Researcher: A phenylalanine in a loop stands out at this site, beside strands that mix nonpolar and charged side chains. The target is UPF0340 protein GX138_01700, from a Bacillota bacterium: MDPAALKQEAEDVVLEIVEKGKLQPGQLLVVGCSTSEIRGKRIGSDSSAETAAYVYEGLVGAAQKAGILLAFQGCEHINRSLVVPLQFAEKYDLTQVNVIPVAEAGGAMSAHAYKNYPDSIVVSDLDGRAHAGLDIGNTFIAMHLRKVAVPLRLNHNSIGEAAVQAAYTRLPLVGGQRAVYSLAQEPNRS

The starting design is a 63-residue minibinder: SSYYDITEEEYESKLQWVLMFVENIKKYPEFTEEEMENFLEKLRELGKFLNEYKGIDYEELFN

Modeller: Every structure and outcome here is computed, and none has been checked by experiment.

Researcher: Summarise the binding consequence of Lys14→Ile, in the binder's first helix.

Modeller: Predicted binding is greatly reduced, with no reliable placement on the target. Lys14 only grazes the target's Gln165, so its contacts don't explain the loss.

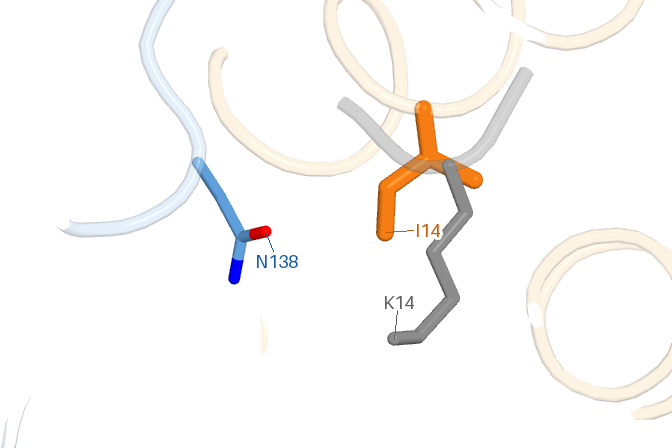
Lys14→Ile near the target's Asn138, with the old side chain gray, the new one orange and target residues blue. These views use one predicted model apiece and draw its polar contacts as dashes; the text follows the consensus of the predictions, so the two can differ.

Researcher: What does Ser13→Tyr/Glu30→Arg/Lys42→Glu do to affinity?

Modeller: It lowers predicted affinity sharply, leaving no credible complex. The binder's Ser13 normally hydrogen-bonds to the target's Asp135, Thr139 and Gln165, where tyrosine may be too bulky. Arginine at loop position 30 could repel the target's Arg170, and Lys42, in the second helix, gives up a side chain that bonds to Gln165. Any of these could be responsible.

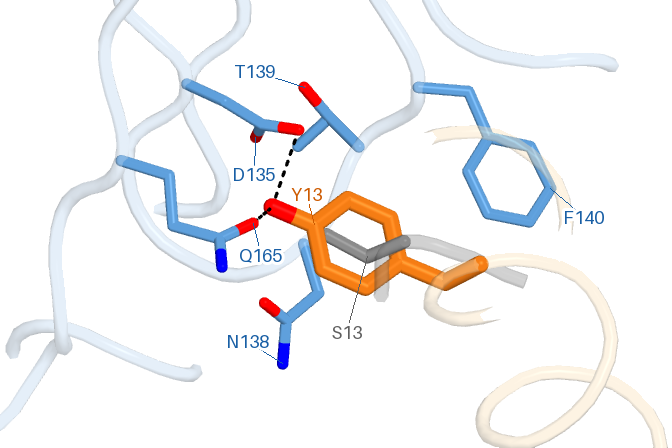
Ser13→Tyr with the target's Asp135, Asn138, Thr139 and Gln165.

Researcher: Does Glu30→Asp/Asn38→Asp/Phe39→Ser make the binder stickier?

Modeller: No, it is predicted to be less sticky. Asp30 gains a salt bridge to the target's Arg170. In the second helix, however, Asp38 loses the asparagine's hydrogen bond to the target's Pro151 backbone, and Ser39 touches Pro151 but no longer Val150. This candidate cannot separate those effects.

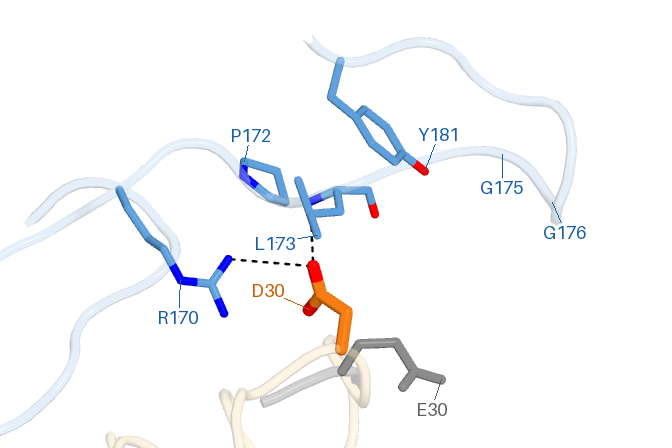
Glu30→Asp with the target's Arg170 and Leu173.

Researcher: Does Gln16→Ser, in the first helix, compromise recognition?

Modeller: Yes, modelled recognition suffers. Gln16 hydrogen-bonds to the target's Asp135 and the backbone of Thr139, Ile141 and Ala142. Serine merely brushes Phe140 and Ala142, and is probably too short to reach those partners.

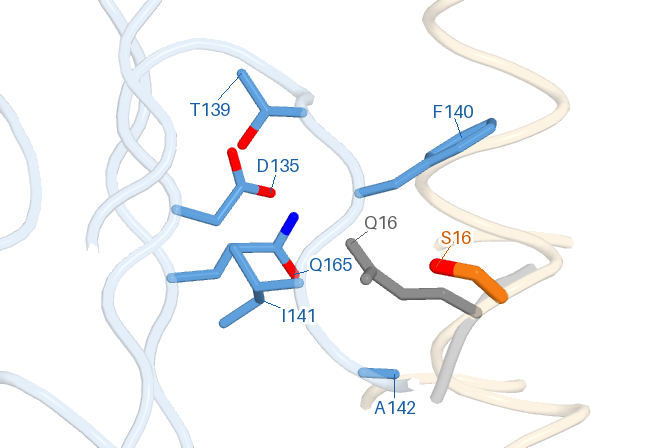
Gln16→Ser with the target's Asp135 and the loop around Phe140.

Researcher: How would you summarise binding for Asn24→Ala/Met36→Lys/Phe39→Ser?

Modeller: Greatly reduced in the prediction, with no dependable binding arrangement. Alanine cannot make the hydrogen bond from the first helix's Asn24 to the target's Ala149 backbone. The second helix loses nonpolar bulk at Phe39 and at Met36, which has no steady target contact. No single mutation can be blamed from this alone.

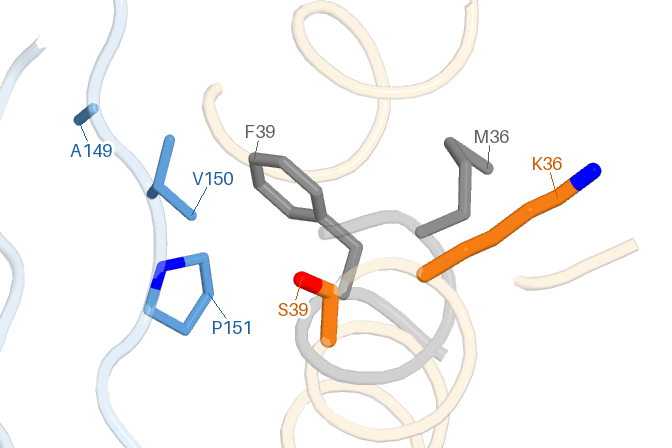
Phe39→Ser and Met36→Lys, with the target's Ala149, Val150 and Pro151.

Researcher: What does Glu35→Leu, in the second helix, do to affinity?

Modeller: Computed affinity plunges, and no convincing complex forms. Glu35 lies against the target's Val150, hydrogen-bonds to Tyr168 and forms a salt bridge with Arg170. Leucine can offer neither polar interaction, which likely explains the drop.

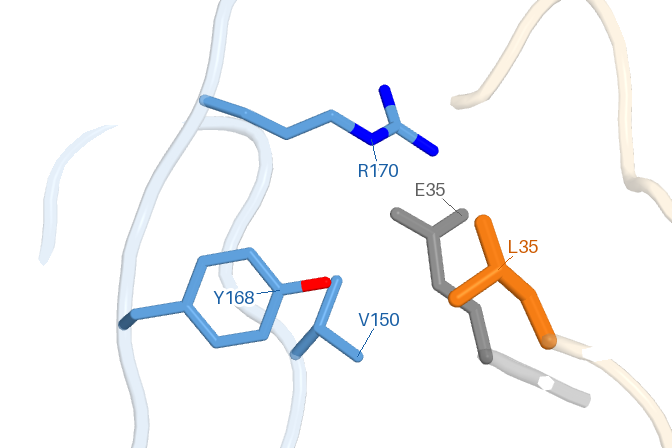
Glu35→Leu laid onto the parent's pose, with the target's Val150, Tyr168 and Arg170.

Researcher: Does Trp17→Arg make it stickier?

Modeller: No, far less sticky by prediction, with no trustworthy placement. From the first helix, Trp17 covers the target's Ile141, Ala142 and Ala167 and hydrogen-bonds to Gln165. That largely nonpolar patch presumably suits a broad ring better than a flexible, charged chain.

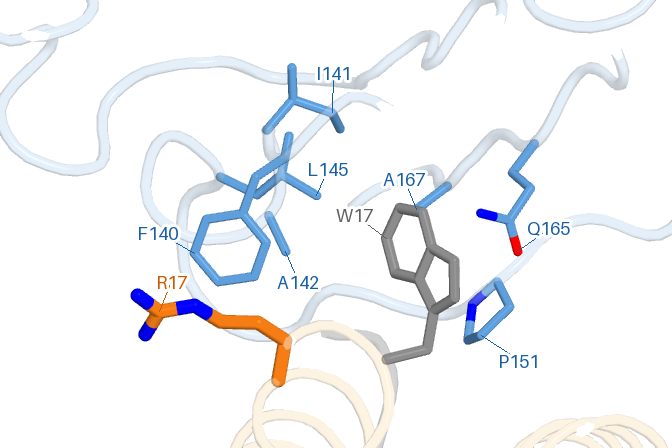
Trp17→Arg laid onto the parent's pose, with the target's Ile141, Ala142, Gln165 and Ala167.

Researcher: Does Phe39→Ser on its own compromise recognition?

Modeller: No, predicted recognition improves, and this becomes the parent sequence. Serine keeps contact with the target's Pro151 and gives up Val150. Meanwhile the binder's Ser13 and Lys14 gain hydrogen bonds to the target's Asn138, and Glu12 meets Phe140, though bonds from Ser13 to Gln165 and Gln16 to Asp135 disappear. Removing the ring may let the binder settle differently. The earlier losses involving Ser39 therefore seem to stem from its companion mutations.

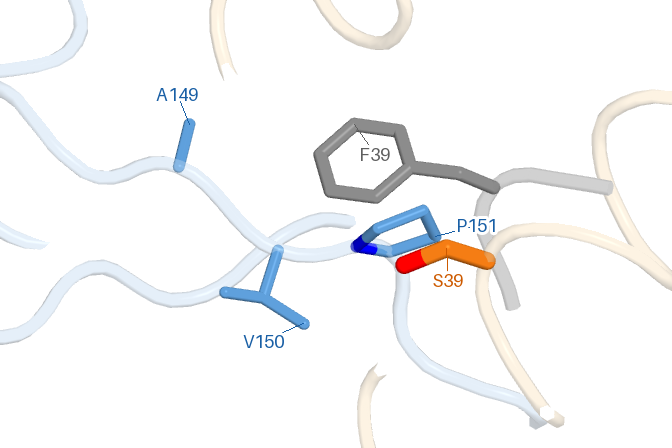
Phe39→Ser with the target's Val150 and Pro151.

Researcher: Summarise the binding consequence of Asn38→Ile, next door.

Modeller: Enhanced binding is predicted, so it joins the parent sequence. Asn38, which at this stage hydrogen-bonds to the target's Arg153, gives way to a side chain resting on both Pro151 and Arg153. The proline ring and the arginine's hydrocarbon stem plausibly favor a nonpolar partner.

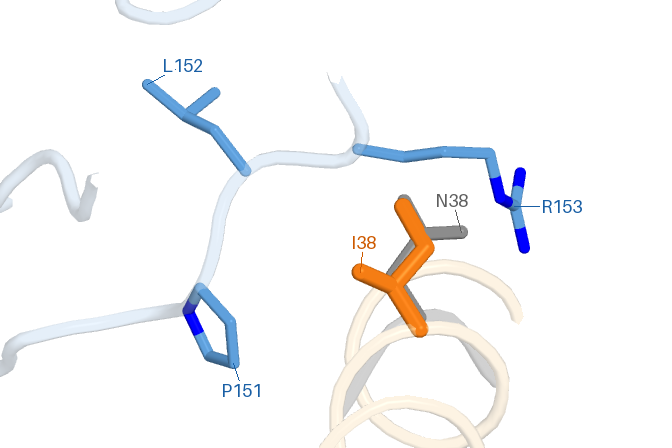
Asn38→Ile with the target's Pro151 and Arg153.

Researcher: What does Glu12→Gln, in the first helix, do to affinity?

Modeller: Nothing meaningful; expected affinity holds steady, and the parent sequence keeps Glu12. Both side chains lean on the target's Phe140, suggesting that this contact doesn't need the charge.

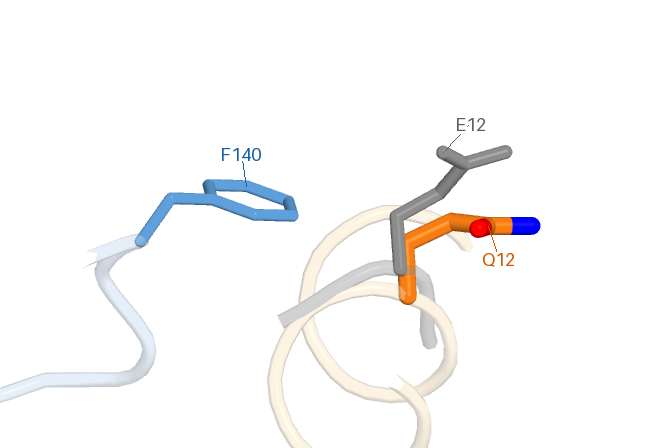
Glu12→Gln with the target's Phe140.

Researcher: Does Glu10→Gln/Glu30→Asp/Phe49→Tyr make the binder stickier?

Modeller: Yes, stickier in the prediction, and all three are carried forward. Gln10, in the first helix, stays against the target's Asn138 and adds a hydrogen bond to Glu37, which glutamate might repel. Where Glu30 only rested on Leu173, Asp30 also bonds to its backbone and forms a salt bridge with Arg170. Position 49, in the second helix, has no lasting target contact either way. The gain belongs to the group, and comes despite Gln16 losing its bond to the target's Ala142.

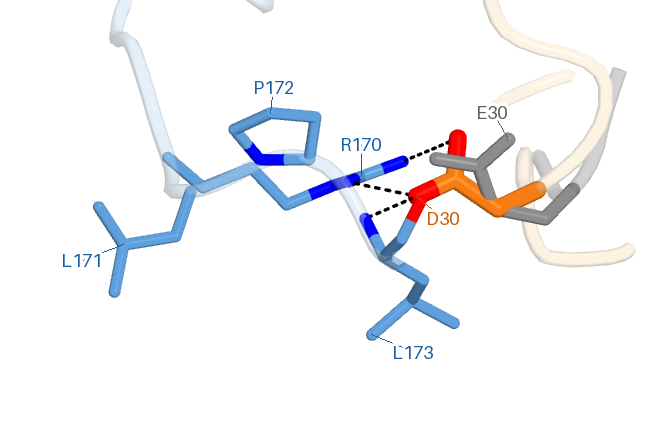
Glu30→Asp with the target's Arg170, Pro172 and Leu173.

Researcher: Does Glu12→Asp/Lys27→Asp/Glu45→Gln compromise recognition?

Modeller: Yes, predicted recognition is badly compromised. The shorter Asp12 scarcely reaches the target's Phe140. Asp27, late in the first helix, removes a like-charge pairing with the target's Lys147 but gains no contact, and Gln45, in the second, loses a faint touch on Gln165. The binder's Glu35 also loses its bond to Tyr168. The cause could lie with any of the three.

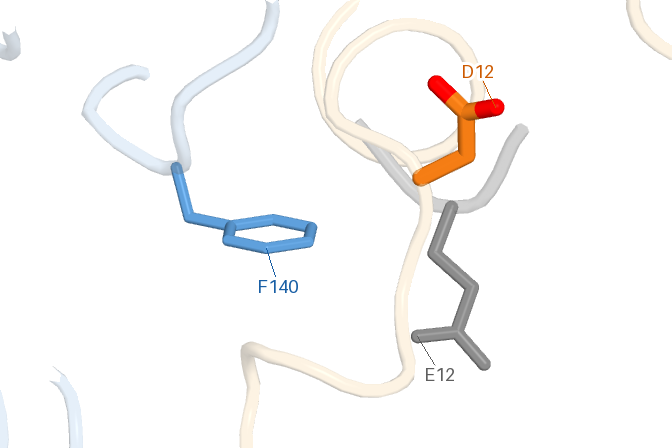
Glu12→Asp with the target's Phe140.

Researcher: Summarise what Lys42→Thr means for binding.

Modeller: Predicted binding is essentially unaltered, and Lys42 stays. Threonine keeps the contact with the target's Pro151 without the hydrogen bond to Gln165, so that bond appears dispensable.

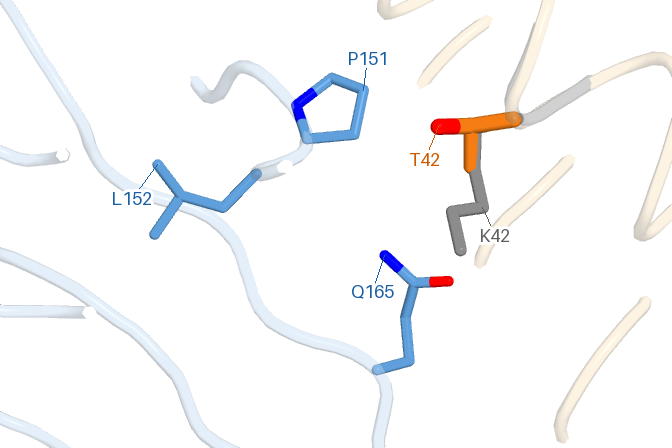
Lys42→Thr with the target's Pro151 and Gln165.

Researcher: What does Met36→Lys alone do to affinity?

Modeller: It lowers modelled affinity steeply, with no reliable complex. Met36 has no consistent target contact, so the interface doesn't explain this. It may support the binder's own fold, and this mutation could also account for the earlier loss alongside Ala24 and Ser39.

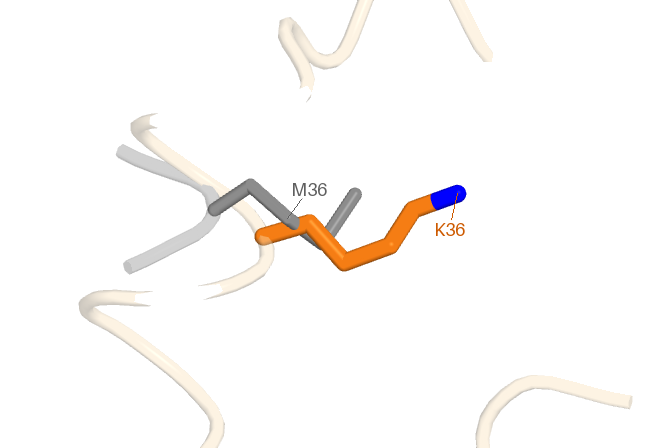
Met36→Lys laid onto the parent's pose, with no target residue close enough to draw.

Researcher: Does Gln16→Arg make it stickier?

Modeller: No, it is expected to be much less sticky. Gln16 sits against the target's Phe140 and Ala142 and bonds to the Ile141 backbone, whereas arginine touches only Met143. Since shorter serine also loses ground, this spot seems to need glutamine's particular length and amide group.

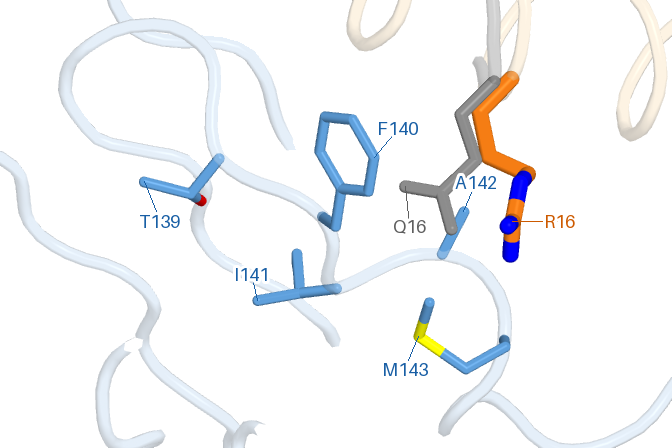
Gln16→Arg with the target's Phe140, Ile141, Ala142 and Met143.

Researcher: Does Glu12→Phe/Glu35→Met/Ile38→Val compromise recognition?

Modeller: Yes, severely, according to the prediction. Phe12 still meets the target's Phe140, and Val38 still meets Pro151 and Arg153. Met35 keeps touching Val150 and Arg170 but forfeits the salt bridge and the Tyr168 hydrogen bond, while the binder's Ser13 and Gln16 each lose a bond too. The leucine result makes position 35 the main suspect, though it isn't isolated here.

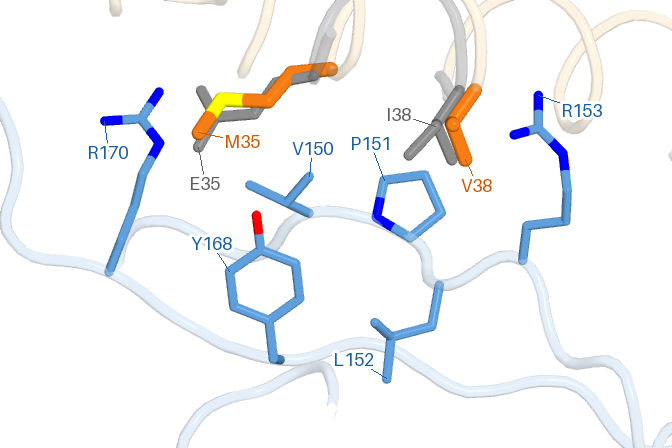
Glu35→Met and Ile38→Val with the target's Val150, Pro151, Arg153, Tyr168 and Arg170.

Researcher: Which design is best overall?

Modeller: The one carrying Glu10→Gln/Glu30→Asp/Asn38→Ile/Phe39→Ser/Phe49→Tyr. It has a confidently modelled interface and is predicted to bind far better than the start: SSYYDITEEQYESKLQWVLMFVENIKKYPDFTEEEMEISLEKLRELGKYLNEYKGIDYEELFN

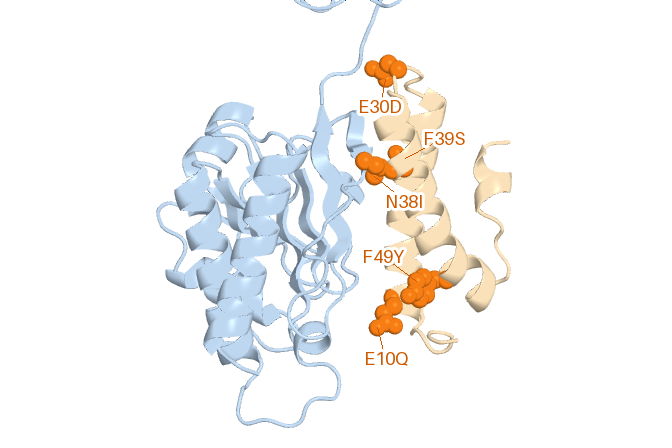
The final complex, with the target pale blue, the binder pale orange and side chains that differ from the start as orange spheres.

Researcher: What does this target want from a binder?

Modeller: The predictions favor tryptophan at binder position 17 over the target's Ile141, Ala142 and Ala167, glutamine at 16 against the backbone near Phe140, and glutamate at 35 to pair with Tyr168 and Arg170. Beside the target's Pro151, they prefer nonpolar isoleucine at 38 and small serine at 39. Gln10, Asp30 and Tyr49 are supported only as a group, and keeping Ser13 and Asn24 is prudent, though neither is varied alone. Position 12 tolerates glutamine and 42 tolerates threonine. The predictions argue against arginine at 16 or 17, serine at 16 and nonpolar replacements at 35. They also disfavor Lys14→Ile and Met36→Lys, a warning that residues with little target contact are not necessarily free to change.